# Changing a minibinder against a DUF2190 family protein

The binder covers a surface of strands and loops on a DUF2190 family protein from Spongiibacteraceae, where hydrophobic side chains lie among glycines and acidic residues. The binder is a helical miniprotein of 78 residues.

Target sequence (possibly one domain of the protein): MKNYVQKGEAITVTAPADVVAGEGVLLGDGLFGVAVNGALTGAEVTIITEGVFELPADATVAAGDVVEWNTGELLPIDAGVRIGVAVTGHANGLAQVKIG

Starting binder: SQEEEDARNLVKVAILFGEIMRLIAESGLSDGRQRLYRNLGQAQIDFLRNDPKATPAIVLRLLEKVRAMVERHIARSQ

The two are predicted to dock like this:
Amino acid sequence: MKNYVQKGEAITVTAPADVVAGEGVLLGDGLFGVAVNGALTGAEVTIITEGVFELPADATVAAGDVVEWNTGELLPIDAGVRIGVAVTGHANGLAQVKIG
Amino acid sequence: SQEEEDARNLVKVAILFGEIMRLIAESGLSDGRQRLYRNLGQAQIDFLRNDPKATPAIVLRLLEKVRAMVERHIARSQ
């Protein structure tokens, strides 16, 4: 294949803002991943774009929901961008989400 | 000097980390969210310890972001 670049599970991007390790990062309206490293704005950050992650979640998130990421938490999709599917529903402020 | 600046910033890192842990403990957030934010704070300390590109100044800014994230979620829960 002449147009293959990489697997895409781990992608290094320019941090669009200060990013902490473990934070969900949404670039534009389409690329979501979990940061491996901390980075200041403009520095390189590696995000993991595939896998199951435990992230802050609204109480309305149920297992199987398609979810969006809004200001630091998972929500059932409404007007936002799909970033994954809830593996677990909300429990104790968190949910597990499959991204990628 | 860079050594003097790093020393000052390291003191600020220690103070801010303590402030964040107290903020989380007093937050009223769920146990899961408290654990998540403690882990995010600790991850920045681990970055400082383990990554040669980390400096106290960088980690200080990242901890300020962690504090802002915690404060936002506290405000949202009220």

All structures and effects on binding are computed, not measured, and come from a model's assessment of the predicted interface. Each mutant is made from, and compared with, the best design so far, called the incumbent. Changed residues always belong to the binder, and the residues they touch belong to the target.

## Tyrosine in place of Phe47

Q: Phe47, on helix 2, has no steady contact with the target. What does adding a hydroxyl do?

A: The mutant ranks about level with the incumbent, which stays. Tyr47 only grazes Gly38, probably too lightly to matter.

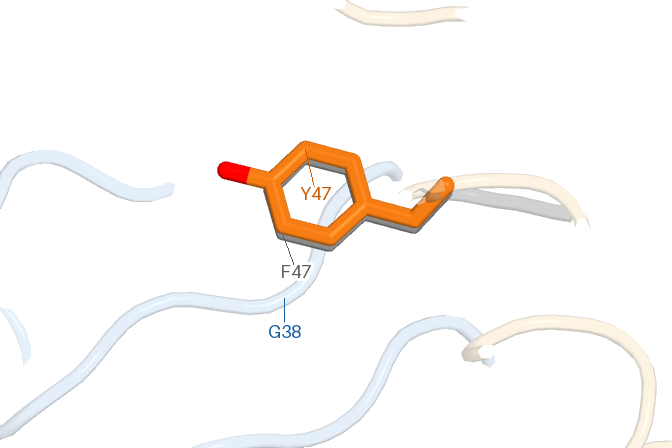
Tyrosine in place of Phe47 near Gly38, with the old side chain gray, the new one orange and the target's residues blue. Throughout, dashed lines are the polar contacts of just the one model drawn; the description keeps to bonds found in a majority of the models.

## Glutamine in place of Arg33, isoleucine in place of Leu36

Q: On helix 2, Arg33 forms a salt bridge with Glu73, hydrogen bonds to the backbone of Ala57 and Gly93, and rests on Gly93. Leu36 lies against Pro56. How does the double mutant fare?

A: It scores about the same and is set aside. Gln33 keeps only the packing on Gly93, while Ile36 touches Pro56 and Leu94. Either the arginine's polar bonds are worth little or the added packing offsets their loss.

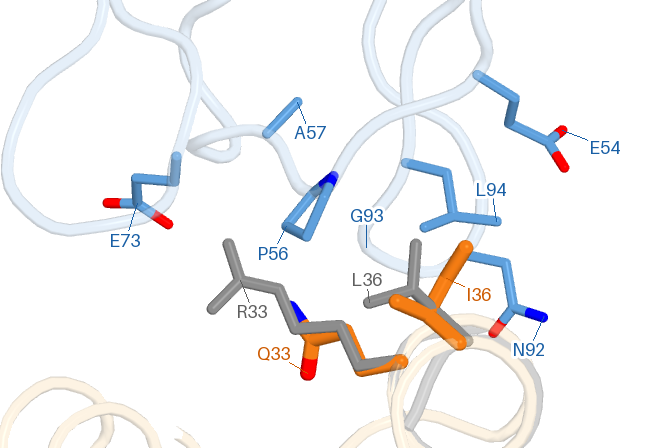
Glutamine in place of Arg33 and isoleucine in place of Leu36, with target Pro56, Glu73, Gly93 and Leu94.

## Leucine in place of Arg33

Q: What happens when leucine alone replaces this arginine, with its links to Ala57, Glu73 and Gly93?

A: The mutant is predicted to bind far better and becomes the incumbent. Leu33 nestles against Pro56, Gly93 and Leu94. Covering this hydrophobic patch apparently outweighs losing the arginine's polar bonds and binder Gly32's backbone hydrogen bond to target Asn92.

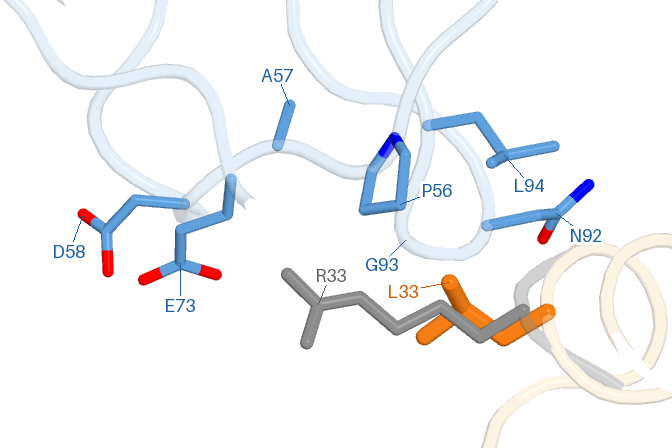
Leucine in place of Arg33, with target Pro56, Glu73, Gly93 and Leu94.

## Asparagine in place of Leu33, glutamate in place of Arg72

Q: Leu33 covers Pro56, Gly93 and Leu94, and Arg72, on helix 3, leans on Thr71. How do an amide and an acid compare?

A: They rank worse, so the incumbent holds. Asn33 hydrogen bonds to the Gly93 backbone but leaves Pro56 and Leu94, and Glu72 has no lasting contact. Lost packing or an acid near an acidic surface could be responsible.

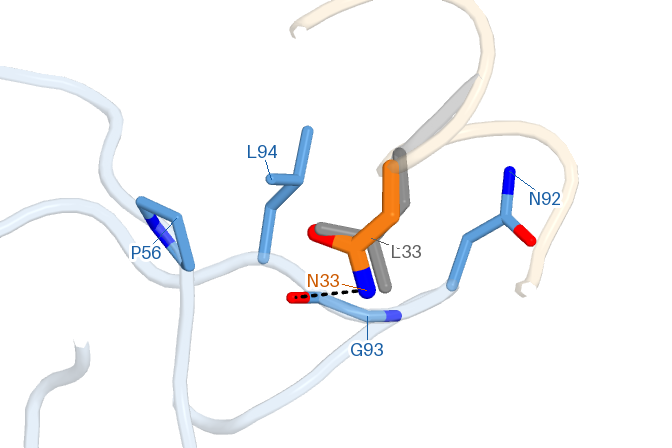
Asparagine in place of Leu33, with target Pro56, Gly93 and Leu94.

## Methionine in place of Leu33, glutamine in place of Arg76

Q: Leu33 sits on its hydrophobic patch. Arg76, late in helix 3, packs and pairs with Glu73 and hydrogen bonds to the Thr71 backbone. What follows from changing both?

A: The mutant scores far below the incumbent. Met33 keeps Gly93 and Leu94 but misses Pro56, and uncharged Gln76 makes no steady contact. Both losses may contribute.

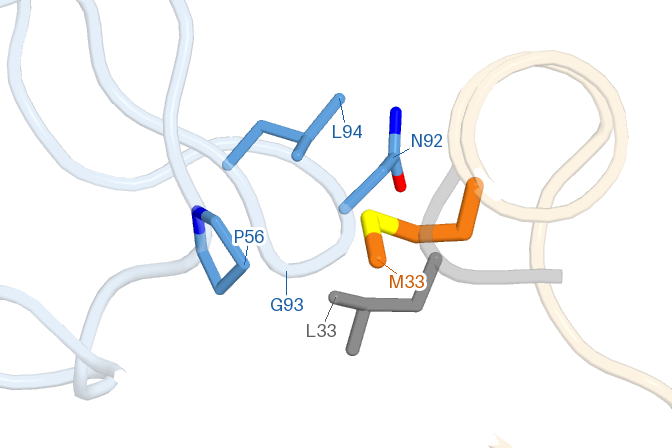
Methionine in place of Leu33, with target Pro56, Gly93 and Leu94.

## Asparagine in place of Leu33, leucine in place of Arg76

Q: With Leu33 on Pro56, Gly93 and Leu94, and Arg76 on Thr71 and Glu73, how does this pairing rank?

A: Far worse than the incumbent. Asn33 merely brushes Glu54, Asn92 and Leu94, while Leu76 finds no stable partner. The earlier Asn33 mutant falls less, hinting that Arg76 matters more than Arg72.

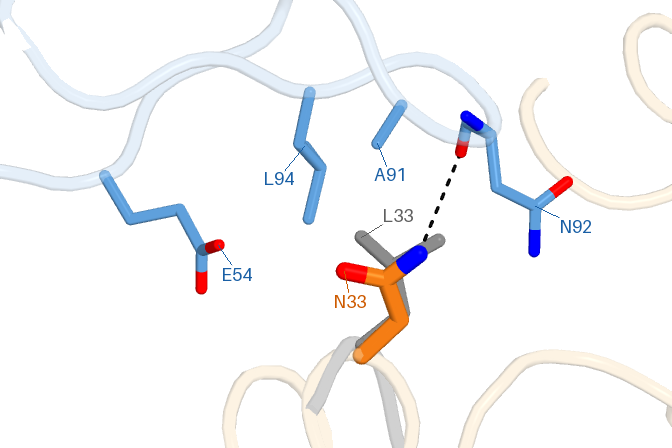
Asparagine in place of Leu33, with the old binder laid onto the new pose near target Glu54, Asn92 and Leu94.

## Methionine in place of Ile58

Q: Ile58, on helix 3, packs against target Leu40. What does a more flexible side chain do?

A: Predicted binding is essentially unchanged, and Ile58 stays. Methionine makes the same contact, so either hydrophobic shape seems to serve.

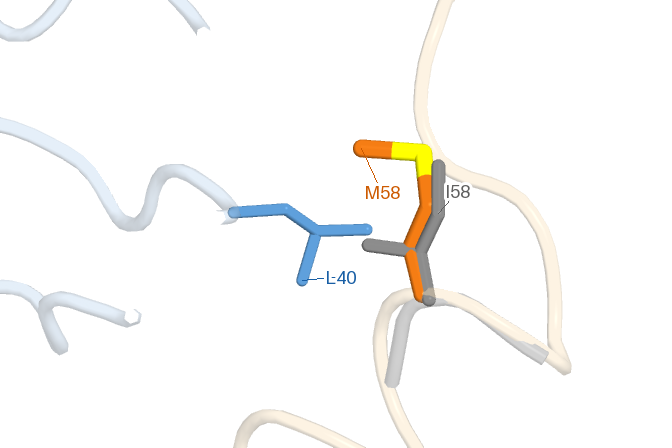
Methionine in place of Ile58, beside target Leu40.

## Aspartate in place of Gln44, lysine in place of Glu64

Q: Gln44, on helix 2, rests on Val20, while Glu64, on helix 3, has no steady target contact. How do the new charges fare?

A: This mutant ranks better, and both changes carry forward. Asp44 hardly reaches Val20 and Lys64 has no steady partner, so their contacts do not explain the gain. Elsewhere, binder Leu40 replaces binder Met69 on target Val20. Lysine may suit the acidic target, but it is not tested alone.

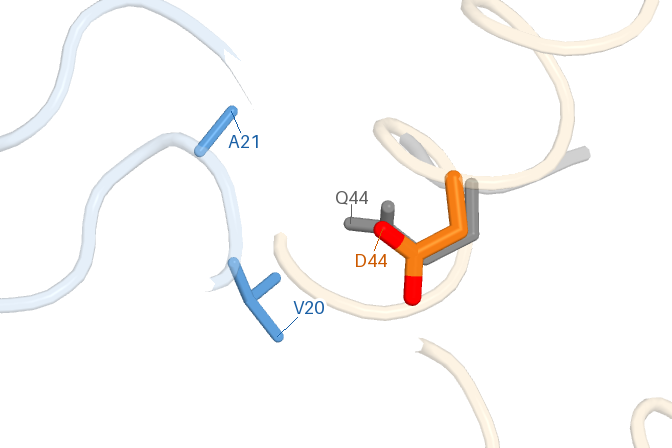
Aspartate in place of Gln44, near target Val20 and Ala21.

## Isoleucine in place of Met69

Q: Met69, on helix 3, lies against Glu23. What does a shorter, branched residue do?

A: The ranking hardly moves, and Met69 remains. Ile69 just skims Glu23, while binder Arg72 gains a hydrogen bond to the target's Thr71 backbone. The methionine's contact may be minor, or the two effects may cancel.

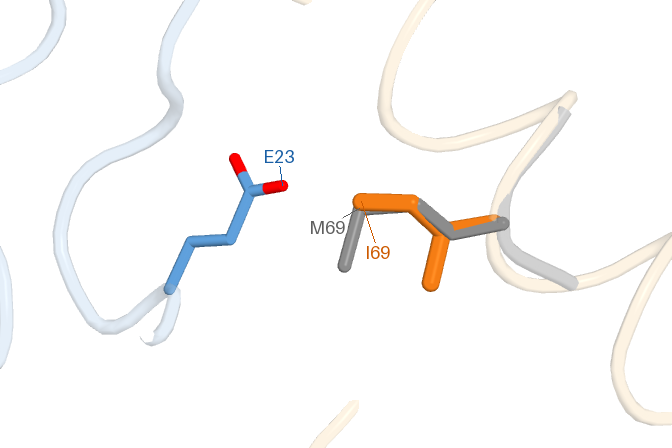
Isoleucine in place of Met69, near target Glu23.

## Methionine in place of Val66

Q: Val66, on helix 3, touches Val20. How does a longer side chain fare?

A: It scores below the incumbent. Met66 has only a faint contact with Val20, and binder Leu40 slips off that residue too. The extra length probably disturbs the packing around it.

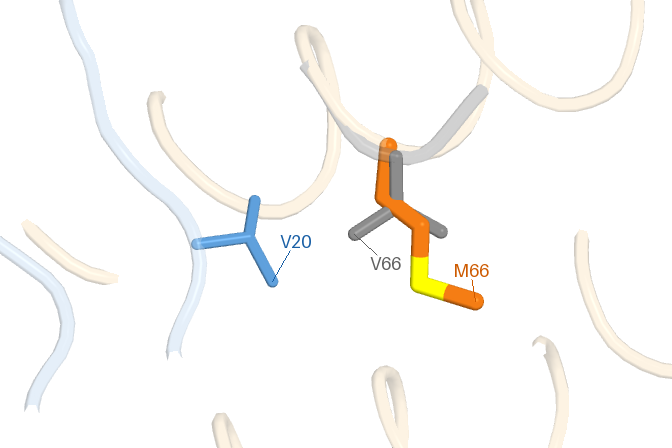
Methionine in place of Val66, near target Val20.

## Phenylalanine in place of Leu33, alanine in place of Arg72

Q: Leu33 meets Pro56, Gly93 and Leu94, and Arg72 meets Thr71. What comes of enlarging one and trimming the other?

A: The mutant ranks far worse. The model cannot place it on the target with confidence, so its contacts are unknown. The ring may be too bulky, though Ala72 cannot be ruled out.

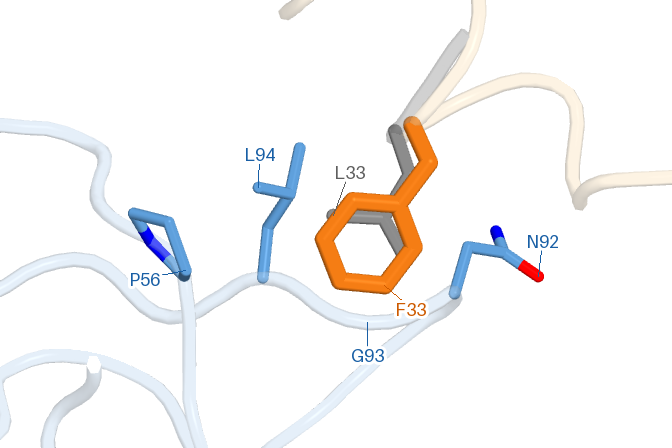
Phenylalanine in place of Leu33, with target Pro56, Gly93 and Leu94.

## Lysine in place of Arg61, methionine in place of Arg76

Q: On helix 3, Arg61 pairs with Asp18 and packs on target Leu40, while Arg76 holds Thr71 and Glu73. What do these changes do?

A: The mutant is predicted to bind worse. Lys61 keeps the packing but, despite its charge, loses the salt bridge. Met76 only grazes Thr71 and Glu73. The missing charge pairs are the likely cost.

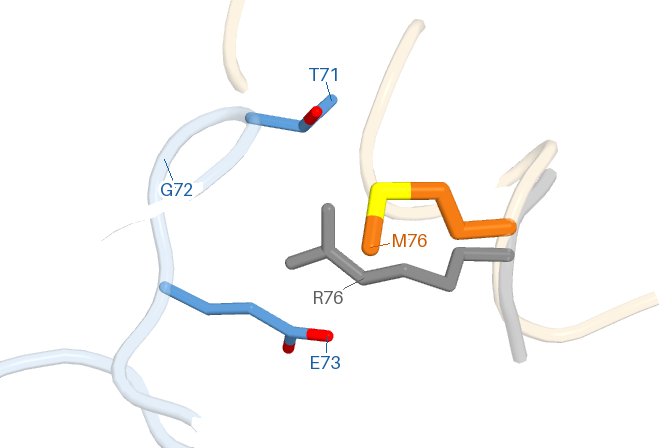
Methionine in place of Arg76, near target Thr71, Gly72 and Glu73.

## Alanine in place of Ile58, isoleucine in place of Val66

Q: Ile58 touches target Leu40, and Val66 touches Val20. What if the first shrinks and the second grows?

A: The pair scores far below the incumbent. Both contacts survive, leaving the drop unexplained. Alanine may bury too little surface, or isoleucine may crowd its neighbours.

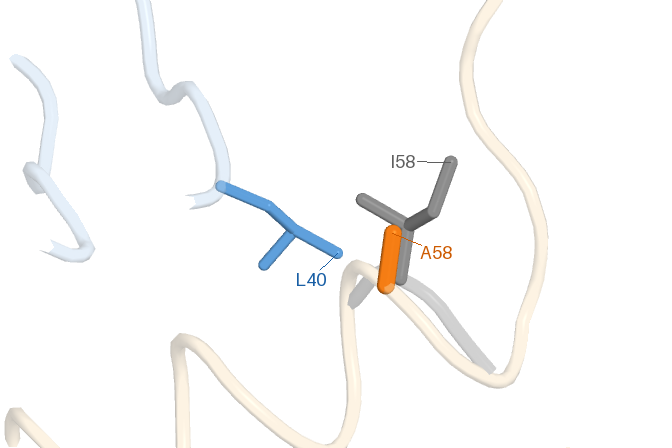
Alanine in place of Ile58, beside target Leu40.

## Threonine in place of Ser30, asparagine in place of Arg61

Q: Ser30, in a loop, packs on Asn92 and hydrogen bonds to its backbone. Arg61 engages Asp18 and target Leu40. How does this mutant compare?

A: It ranks far worse. Thr30 preserves the serine's contacts, whereas Asn61 keeps Leu40 but loses Asp18. Suspicion falls on the salt bridge, which the Lys61 mutant also lacks, though neither change is isolated.

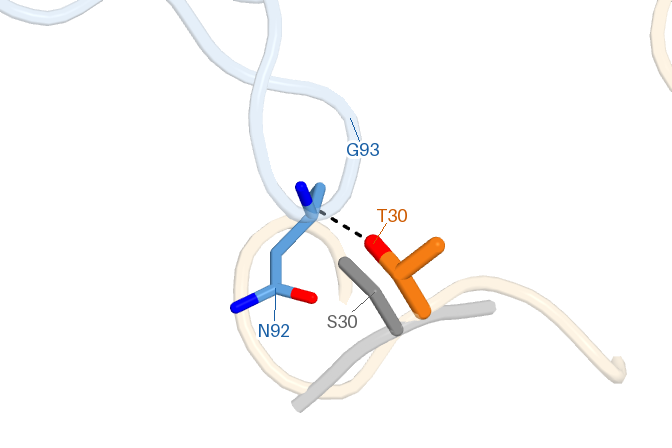
Threonine in place of Ser30, beside target Asn92 and Gly93.

## Tyrosine in place of Leu62, asparagine in place of Arg76

Q: Leu62, on helix 3, lies on the target's Gly38 and Leu40, and Arg76 bonds to Thr71 and Glu73. What is the effect?

A: Predicted binding is far worse. Tyr62 adds packing on Val20 and Ala39 and hydrogen bonds to the backbone of Gly38 and Ala39. However, binder Leu40 and Ile58 lose their packing, and Asn76 scarcely reaches Thr71. Crowding by the ring and loss of the arginine are both plausible causes.

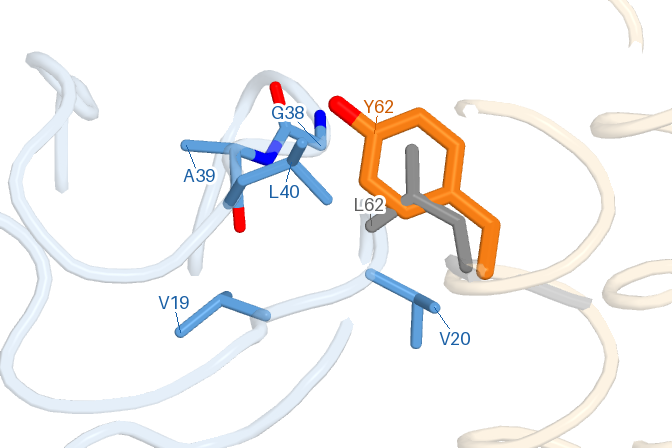
Tyrosine in place of Leu62, with target Val20, Gly38, Ala39 and Leu40.

## Tyrosine in place of Leu36, glutamine in place of Asp44

Q: On helix 2, Leu36 rests on Pro56 and Asp44 brushes Val20. How does a ring fare alongside the original glutamine?

A: The mutant scores above the incumbent and takes over. Tyr36 spans Pro56 and Leu94, while Gln44 packs on Val20 and Ala21 and hydrogen bonds to the Ala21 backbone. Binder Arg35 also gains a salt bridge with target Glu54. Helix 2 seems better seated, with neither change singled out.

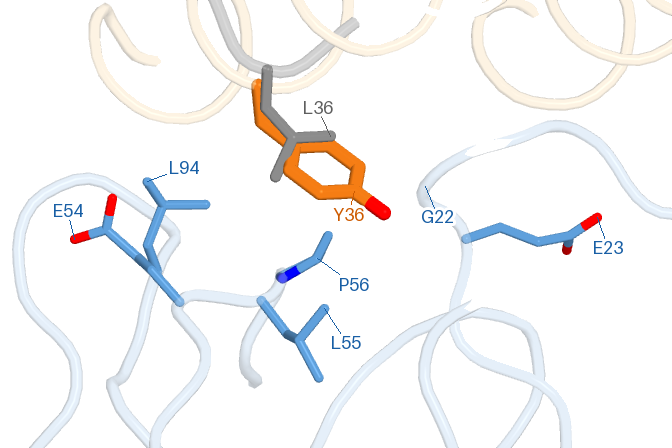
Tyrosine in place of Leu36, with target Glu54, Pro56 and Leu94.

## Phenylalanine in place of Leu62

Q: Leu62 now contacts the target's Val20, Gly38 and Leu40. What does a ring do here on its own?

A: It ranks far worse and is dropped. Phe62 adds Ala39, but binder Leu40 loses Val20 and Glu23, and binder Leu33 loses Leu94. As with tyrosine, the bulk appears to dislodge packing elsewhere.

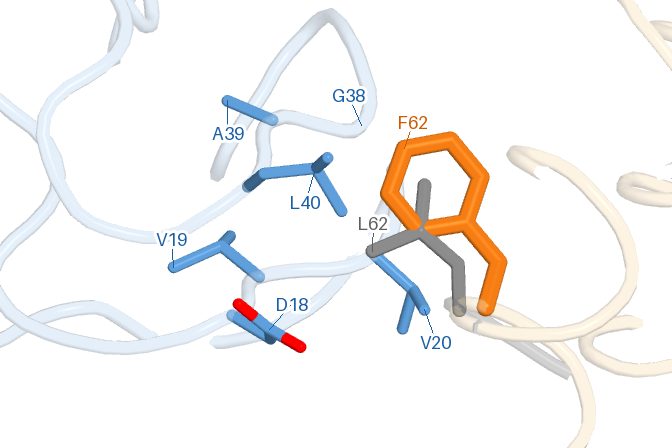
Phenylalanine in place of Leu62, with target Val20, Gly38, Ala39 and Leu40.

## Alanine in place of Leu33, methionine in place of His73

Q: Leu33 covers Pro56, Gly93 and Leu94, while His73, on helix 3, lightly touches Pro56 and Glu73. How do the replacements score?

A: Below the incumbent. Ala33 makes only a backbone hydrogen bond with Asn92, and Met73 skims Thr71, Gly72 and Glu73. Binder Tyr36 also leaves Leu94, so uncovering the hydrophobic patch is the likeliest reason.

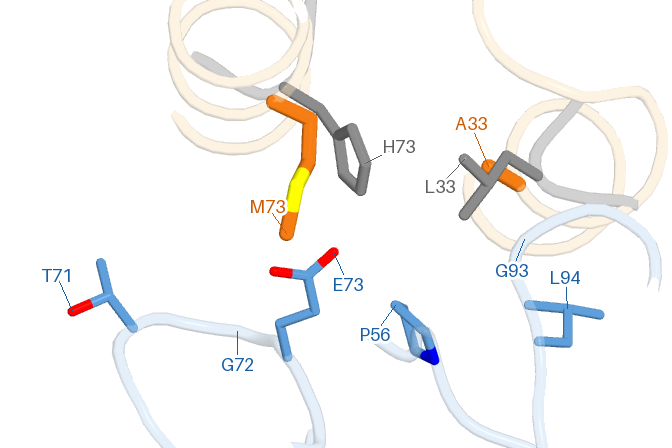
Alanine in place of Leu33 and methionine in place of His73, with target Pro56, Glu73, Gly93 and Leu94.

## Leucine in place of Arg33, tyrosine in place of Leu36, lysine in place of Glu64

The best design overall carries these changes, with glutamine restored at position 44. It ranks far better than the start, and its interface is predicted with confidence.

Final binder: SQEEEDARNLVKVAILFGEIMRLIAESGLSDGLQRYYRNLGQAQIDFLRNDPKATPAIVLRLLKKVRAMVERHIARSQ

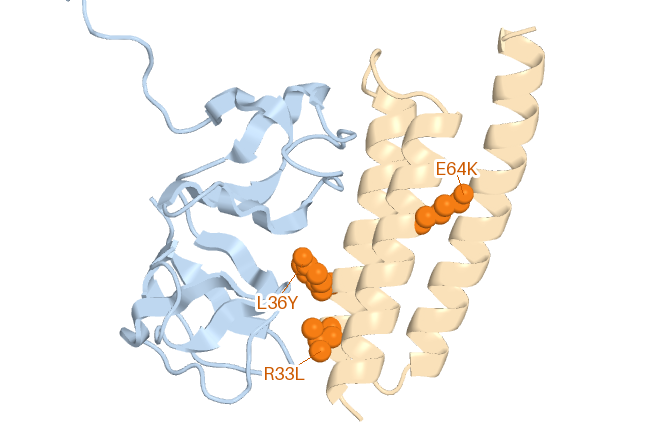
The final complex, with the target pale blue, the binder pale orange and the side chains that differ from the start as orange spheres.

## What this target wants from a binder

The predictions favor hydrophobic cover for the target's Pro56, Gly93 and Leu94. Leucine at binder position 33 is the best-supported choice, with Tyr36 beside it.

Around the target's Val20, Gly38 and Leu40, they favor aliphatic side chains of the right size: binder Leu62, Val66, and isoleucine or methionine at 58. Binder Leu40 and Gln44 complete this packing in the final model.

They also favor arginines at binder positions 61 and 76, facing target Asp18 and Glu73. Every mutant lacking either ranks worse, although each carries another change too. Binder positions 47 and 69 tolerate the conservative changes tried.

The predictions argue against rings at 62, methionine at 66 and, less directly, polar, tiny or aromatic residues at 33. Extra contacts at one position appear to be a poor trade when they unseat packing elsewhere.